Editing an antibody against a WGR domain-containing protein

The starting design is an antibody Fv whose loops sit across a strand-and-loop surface of a WGR domain-containing protein from a Candidatus Competibacteraceae bacterium.

Target: MQSTPHTQPTTMIYAVDTWQHLRWHKDTRYYDAQLHQDLWGQWVLTCAWGRRNSKLGQVRHTPCETYQQGLDLLQATIKRRKQRGYVLVES

Starting design: VH: QVQLVQSGAEVRKPGASVKVSCKASGDSFRSRGLSWVRQAPGQGLEWMGSINLFIGLIAYAQKFQGRVTITADESTSTAYMELSSLRSEDTAIYYCARFDGKNGGYDSWGKGTLVTVSS VL: DIQMTQSPSTLSASIGDRVTITCRASEGDDYNFAWYQQKPGKAPKLLIYKYPNLDSGAPSRFSGSGSGTDFTLTISSLQPDDFATYYCQQRYYSTLTFGGGTKLEIK

Modelled complex:
């Protein structure tokens, strides 16, 4: 069972409006990066990559102590994708 | 101050199901994670799963996947844990616990619900 | 799932002793690591969160050290109230695991 996350809370634990989701393509490959919060409210950079029409992909979750740490990691990821020839297709 | 009030003790036969409730008195039920942790007599703590209504996610420990169902009713600030296909080794105290994202730990616990599975 | 090795499983010590309990986690980090104390018939109580931060309700004789995958809980001078069972806990994204526990008994 799953509720929609777009509901506005009365607390400040989750800052959903600052979550980021970027997707890149290079030929048949994809790369996703999400800066978001997990079940416990912790900031996590979740990256997933592979080939677009394959079930064989990889996922990595990198816990972040703060939003800013996550943003720094995301910026490094953006730079690396561009250097490797990936094209941003969703943001 | 948040208090977690759990339903009373249950006795079941093997093969049956049990559903335990946990009512959060206070505020902020939706945005804080709520977890179920069990402890068999003389044994350690086992995380069973967690629910967070705000982000719409539920996670279960691999050991309980397929047998445990965690739900919540926001209007009554009550979470539920249902464990099916009970076995004698499921005899345990079942705790609900509330995660505090600020502290990064489970700082509020219910008193536990004893579930006894006996033939 | 996270593999957790907590040692020792039982520790006998005297009041005033310095005791150390160890936990090794197969993954995770300091930020997601915690220690809990549990007394018979009671729910667990948080001691250390976002390793090695001491919970405000925990006595200052408790401390944590270590990082990465190896974590310790130290009680600098054991008091009567400290005889209990201690559990480490690690989480990583959508999973969480407790250690097997260490029962601290009076010698």
């Amino acid at each position: 069972m799953q509720s929609t996350p777009h509901t506005q809370p009365t607390t400040m634990i989750y800052a959903v409006d600052t979550w980021q989701h970027l997707r890149w393509h290079k030929d048949t490959r994809y790369y996703d990066a999400q800066l978001h919060q997990d079940l416990w409210g912790q900031w996590v950079l979740t990256c997933a990559w592979g080939r677009r029409n394959s079930k064989l992909g990889q996922v990595r979750h990198t816990p972040c102590e703060t939003y800013q740490q996550g943003l720094d990691l995301l910026q490094a990821t953006i730079k690396r994708r561009k250097q490797r020839g990936y094209v941003l297709v969703e943001s | 101050q948040v208090q977690l009030v759990q339903s009373g003790a249950e006795v079941r036969k093997p093969g049956a199901s049990v559903k335990v409730s946990c009512k959060a008195s206070g505020d902020s039920f939706r945005s804080r994670g709520l977890s179920w942790v069990r402890q068999a007599p003389g044994q350690g703590l086992e995380w069973m799963g967690s629910i967070n209504l705000f982000i719409g996610l539920i996670a279960y420990a691999q050991k309980f996947q397929g047998r445990v169902t965690i739900t919540a009713d926001e209007s009554t600030s009550t979470a539920y844990m249902e464990l099916s296909s009970l076995r004698s080794e499921d005899t345990a105290i079942y705790y609900c616990a509330r995660f505090d994202g600020k502290n990064g730990g489970y700082d509020s616990w219910g008193k536990g619900t004893l579930v006894t599975v006996s033939s | 799932d996270i593999q957790m090795t907590q040692s020792p499983s039982t520790l006998s010590a005297s009041i005033g002793d310095r005791v150390t309990i160890t936990c090794r986690a197969s993954e995770g980090d300091d930020y997601n690591f915690a220690w809990y104390q549990q007394k018979p018939g009671k729910a667990p109580k948080l001691l250390i969160y976002k390793y090695p931060n001491l919970d405000s309700g925990a006595p200052s004789r408790f401390s944590g050290s270590g990082s990465g995958t190896d974590f310790t809980l130290t009680i600098s001078s054991l008091q009567p109230d400290d005889f209990a069972t201690y559990y480490c806990q690690q989480r990583y994204y959508s999973t969480l695991t407790f250690g097997g526990g260490t029962k601290l008994e009076i010698k």

Numbering is sequential along each chain. CDR-H2 covers target Tyr14 and Leu39, CDR-H3 and CDR-L3 flank target Trp40, and light-chain tyrosines lie across the neighbouring strands. All structures and effects of edits are inferred from computational prediction rather than measured. Each mutant is compared with the parent sequence, the best design so far.

Problem: What does heavy-chain N52T do in CDR-H2?

Solution: Little change is expected. Threonine loses the hydrogen bond to target Tyr14 but still rests against it and bonds to the target's Leu39 backbone, so the lost bond seems dispensable.

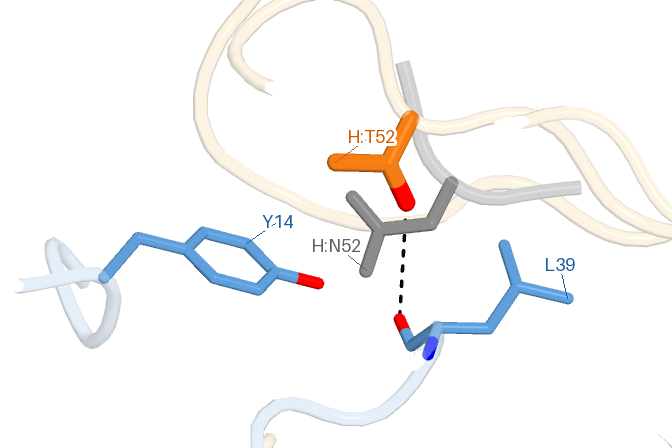
Heavy-chain N52T beside target Tyr14 and Leu39, with the old side chain gray, the new orange and target residues blue. These views use one predicted model apiece and draw its polar contacts as dashes; only those that persist from model to model count as bonds in the text.

Problem: What about heavy-chain F99Y in CDR-H3 with light-chain Y93Q in CDR-L3?

Solution: The pair is expected to hurt. Heavy-chain Tyr99 still meets target Trp40. Light-chain Tyr93, however, spans target His36, Asp38, Val44 and His61, while glutamine keeps only His61. Losing that broad ring may outweigh a new salt bridge between light-chain Arg91 and target Asp38.

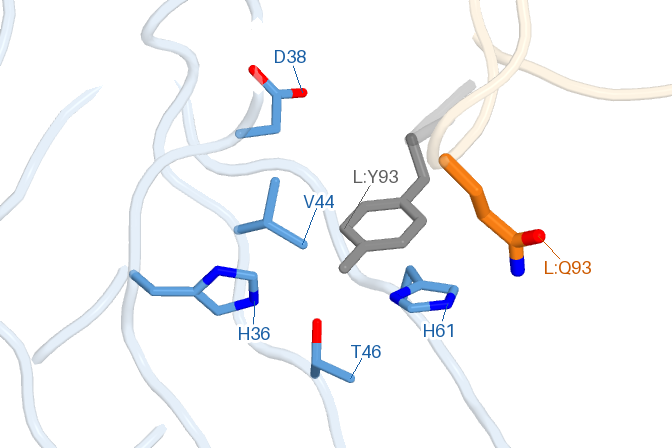
Light-chain Y93Q with target His36, Asp38, Val44, Thr46 and His61.

Problem: How do heavy-chain R30Y and S35K fare in CDR-H1?

Solution: They are expected to hurt badly, and the antibody can no longer be placed reliably. In the parent, heavy-chain Arg30 makes no lasting contact and Ser35 grazes target Trp40. A long, charged lysine might crowd that indole, but neither edit is tested alone.

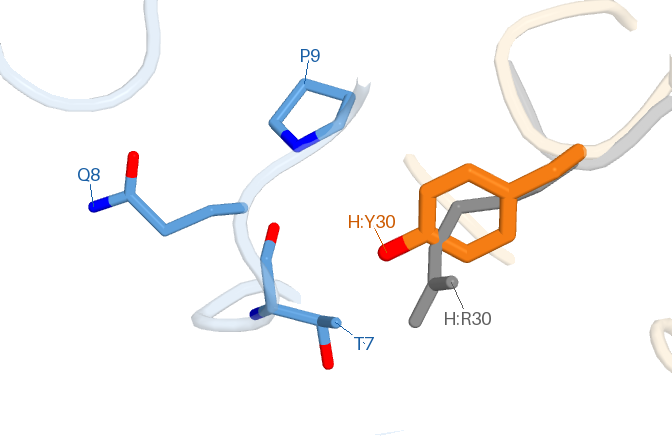
Heavy-chain R30Y, laid onto the parent's pose, with target Thr7, Gln8 and Pro9.

Problem: What if heavy-chain G33F in CDR-H1 accompanies light-chain Y93Q?

Solution: This is expected to hurt. The pose shifts, and phenylalanine reaches target Leu39 and Trp40, where glycine only brushes Leu39. Glutamine gains backbone hydrogen bonding to target Asp38 and Trp40 but again gives up most of tyrosine's strand coverage, while heavy-chain Tyr106 loses its bond to target Trp40.

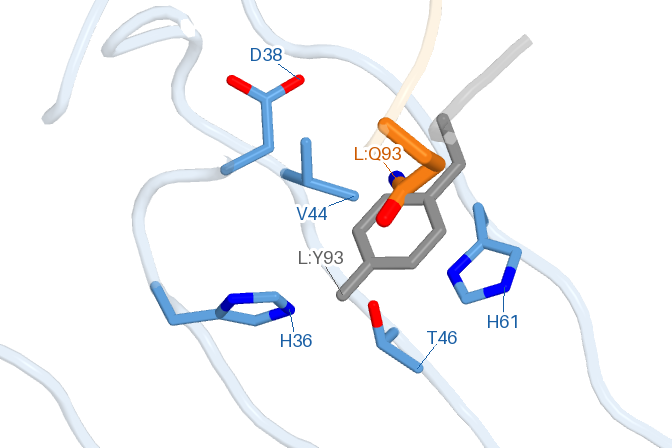
Light-chain Y93Q near target His36, Asp38, Val44, Thr46 and His61.

Problem: Does heavy-chain L57S in CDR-H2 matter?

Solution: It is expected to make little difference. Serine, like leucine, contacts target Leu39, suggesting that hydrophobic bulk is optional here.

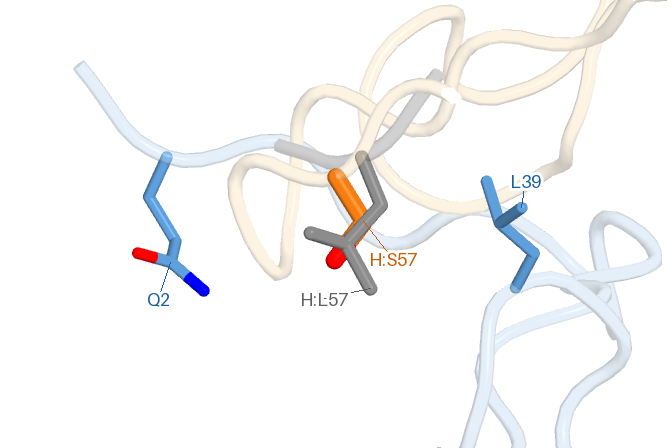
Heavy-chain L57S with target Gln2 and Leu39.

Problem: And the adjacent heavy-chain I58L?

Solution: The prediction hardly moves. Both of these similar side chains only skim target Leu39, and a new contact between heavy-chain Phe54 and target Met12 brings no evident benefit.

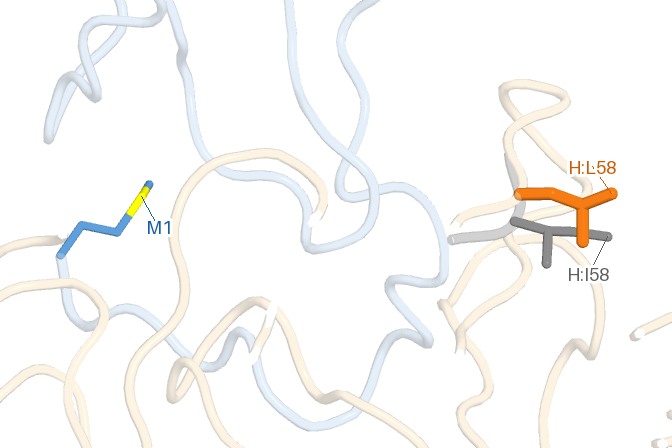
Heavy-chain I58L with target Met1.

Problem: What follows from light-chain Y31N in CDR-L1 plus light-chain Y93T?

Solution: Together they are expected to hurt. Light-chain Tyr31 lies against target Gln42 and Glu65, whereas asparagine scarcely reaches Glu65. Threonine adds a backbone hydrogen bond to target Trp40 but retains only His61 on the strands. Small polar groups seem poor substitutes for these rings.

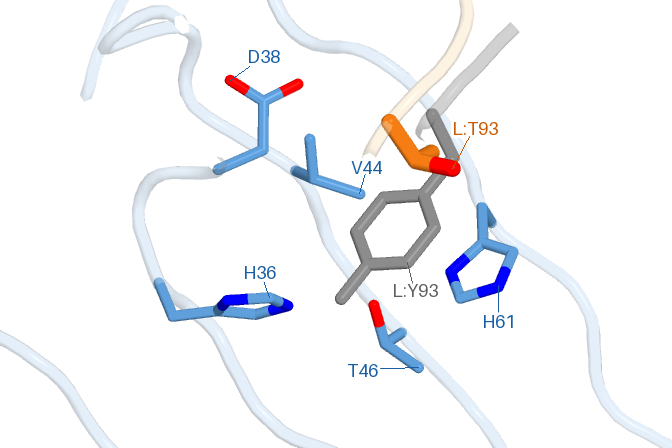
Light-chain Y93T with target His36, Asp38, Val44, Thr46 and His61.

Problem: How do light-chain S94D and L96M fare in CDR-L3?

Solution: They are expected to help, and this mutant becomes the parent sequence. Aspartate, like serine, only grazes target Trp40, and methionine takes leucine's place against it. The pose shifts: heavy-chain Trp47 and Ser50 close on target Trp40 as heavy-chain Tyr106 loses its bond there, and heavy-chain Ser31 bonds backbone to backbone with target Met12. Flexible methionine may let the indole settle better, though either edit could be responsible.

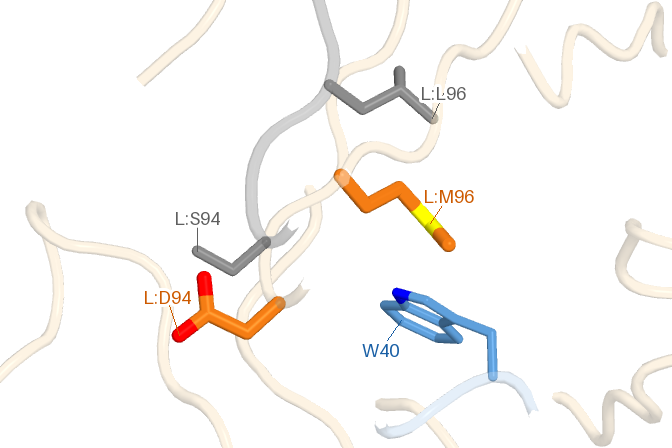
Light-chain L96M and S94D with target Trp40.

Problem: What does heavy-chain K102V do in CDR-H3?

Solution: It is expected neither to help nor to hurt. Lysine's contact with target Pro9 gives way to valine's with target Thr10, apparently an even trade, although heavy-chain Phe99 also leaves target Leu39.

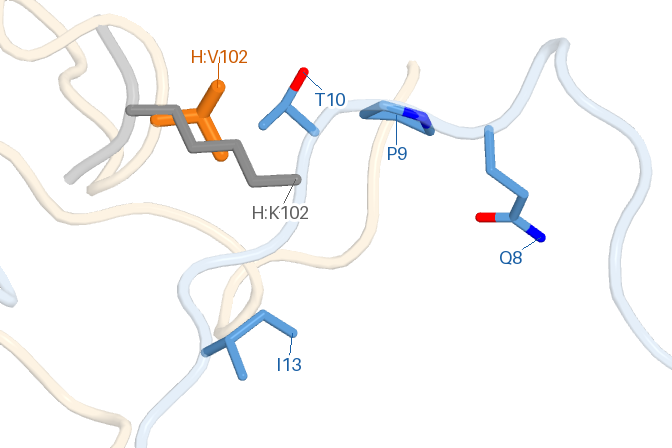
Heavy-chain K102V with target Gln8, Pro9, Thr10 and Ile13.

Problem: What about heavy-chain S31N in CDR-H1 with heavy-chain F99Y?

Solution: No real change is expected. Asparagine loses serine's hold on target Thr11 and Met12, and tyrosine keeps target Trp40 while dropping Met12 and Leu39. A new hydrogen bond from light-chain Arg91 to target Gln42 may compensate, but the contacts do not fully explain the tie.

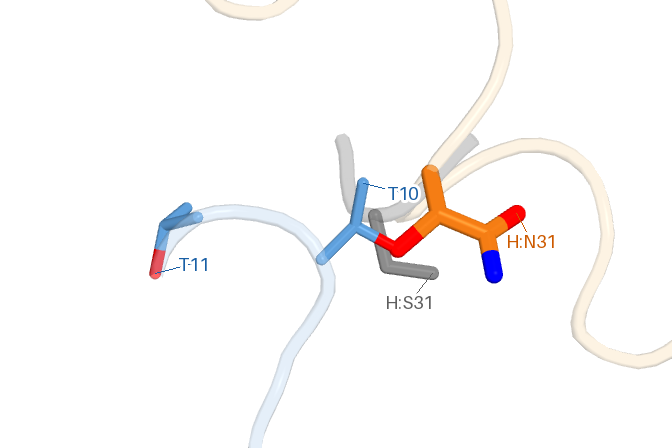
Heavy-chain S31N with target Thr10 and Thr11.

Problem: How do heavy-chain F54Y in CDR-H2 and Y106S in CDR-H3 combine?

Solution: The expected effect is neutral. Either ring at heavy-chain position 54 rests on target Tyr14. Heavy-chain Tyr106 now only brushes target Trp40, which may be why a serine that makes no lasting contact is tolerated.

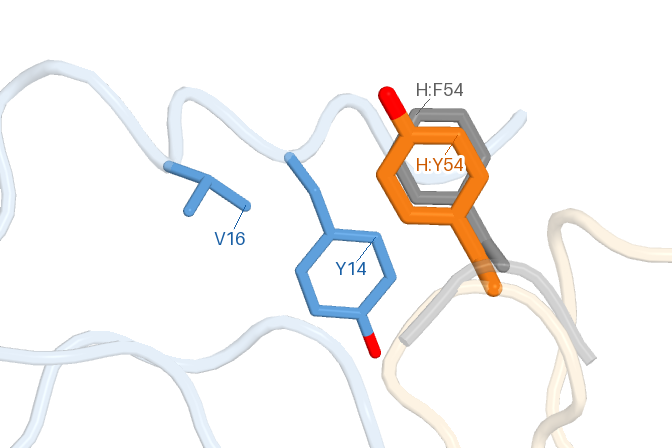
Heavy-chain F54Y with target Tyr14 and Val16.

Problem: What does heavy-chain G33P do in CDR-H1?

Solution: This edit is expected to help and joins the parent sequence. Glycine merely skims target Met12, while proline sits against target Leu39, offering a compact nonpolar surface and perhaps stiffening the loop. Light-chain Asp94 now also contacts target Leu39 and hydrogen-bonds to its backbone. These gains apparently outweigh its approach to the like-charged target Asp38 and the lost bond between heavy-chain Ser31 and target Met12.

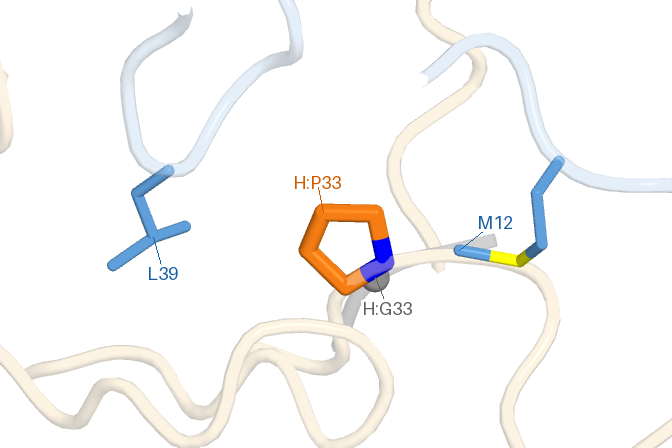
Heavy-chain G33P with target Met12 and Leu39.

Problem: What if heavy-chain S31Y is paired with light-chain Y31M?

Solution: The combination is expected to hurt. The new tyrosine trades serine's contact with target Thr11 for glancing ones nearby. Methionine keeps target Glu65 and reaches Pro63 and Cys64, but leaves Gln42. The cost may lie elsewhere, as heavy-chain Trp47 parts from target Trp40 and light-chain Asp94 loses its bond to target Leu39.

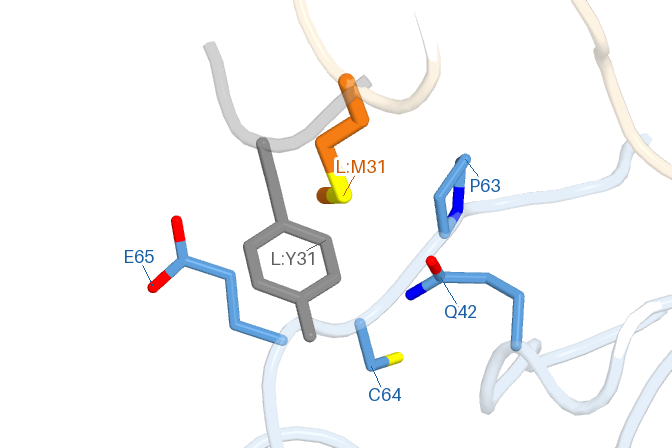
Light-chain Y31M with target Gln42, Pro63, Cys64 and Glu65.

Problem: What about heavy-chain G101F in CDR-H3 with light-chain N32S in CDR-L1?

Solution: This mutant is expected to help, so both edits are carried forward. Glycine hardly reaches target Ile13 and Trp40, but in a shifted pose phenylalanine nestles against target Ile13, Tyr14, Trp40 and Gly41. Serine gives up asparagine's hydrogen bond to target Gln42. Covering the largely hydrophobic patch is the likelier benefit, although the edits are not separated.

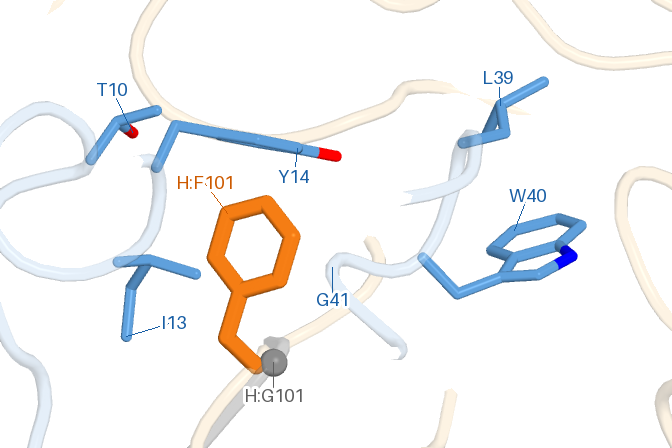
Heavy-chain G101F, with the old binder laid onto the new pose, beside target Thr10, Ile13, Tyr14, Leu39, Trp40 and Gly41.

Problem: How do heavy-chain S31N and K102E fare?

Solution: They are expected to leave things much as they are. Asparagine keeps serine's backbone hydrogen bond to target Thr10 and adds some packing there. Neither lysine nor glutamate steadily engages the target, which may explain why reversing the charge is tolerated.

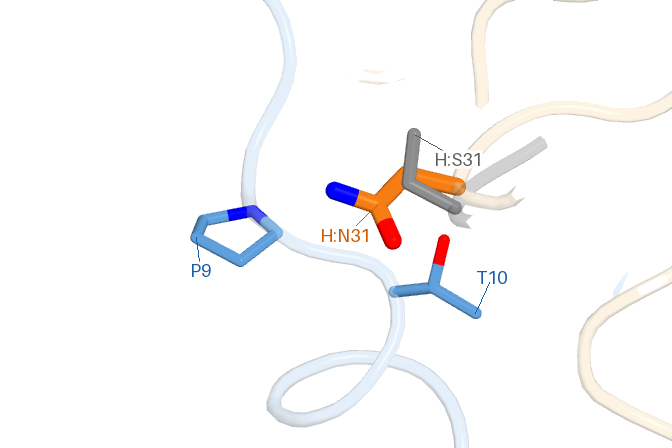
Heavy-chain S31N with target Pro9 and Thr10.

Problem: What does heavy-chain D107A do in CDR-H3?

Solution: No appreciable effect is expected, consistent with neither side chain making lasting contact with the target.

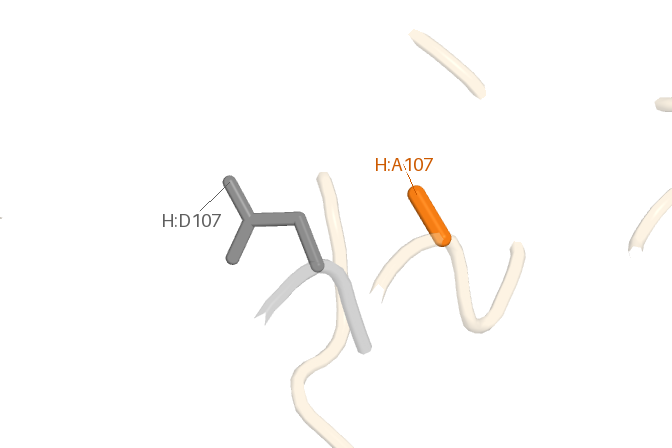
Heavy-chain D107A, with no target residue close enough to draw.

The best design carries heavy-chain G33P and G101F with light-chain N32S, S94D and L96M. It is predicted to be far better than the start, with a confidently modelled interface.

Final design: VH: QVQLVQSGAEVRKPGASVKVSCKASGDSFRSRPLSWVRQAPGQGLEWMGSINLFIGLIAYAQKFQGRVTITADESTSTAYMELSSLRSEDTAIYYCARFDFKNGGYDSWGKGTLVTVSS VL: DIQMTQSPSTLSASIGDRVTITCRASEGDDYSFAWYQQKPGKAPKLLIYKYPNLDSGAPSRFSGSGSGTDFTLTISSLQPDDFATYYCQQRYYDTMTFGGGTKLEIK

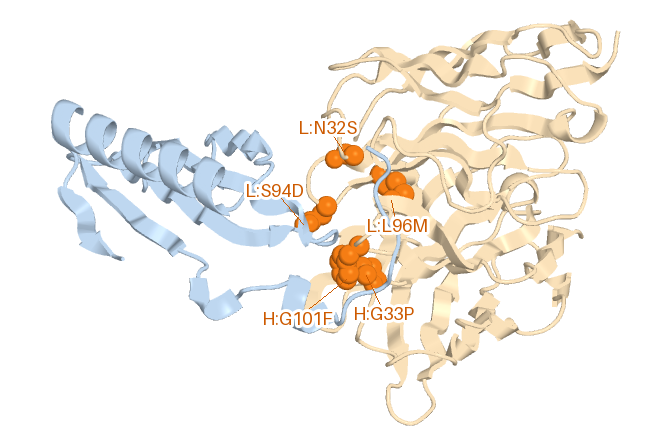
The final complex, with the target pale blue, the binder pale orange and side chains that differ from the start as orange spheres.

The predictions favor close, mostly nonpolar packing around target Tyr14, Leu39 and Trp40. Heavy-chain Pro33 against target Leu39 is the one gain traced to a single edit. Aromatic heavy-chain Phe101 and flexible light-chain Met96, each introduced with a partner, join heavy-chain Trp47 and Phe99 around target Trp40, while light-chain Asp94 supplies a polar partner for the target's Leu39 backbone. Heavy-chain position 54 meets target Tyr14 with either phenylalanine or tyrosine.

Along the strands and at target Glu65, the predictions favor keeping light-chain Tyr93 and Tyr31: every mutant replacing either fares worse, though always with a second edit present. They also argue against combining heavy-chain R30Y and S35K. Heavy-chain positions 52, 57, 58, 102 and 107 tolerate the substitutions tried but gain nothing from them.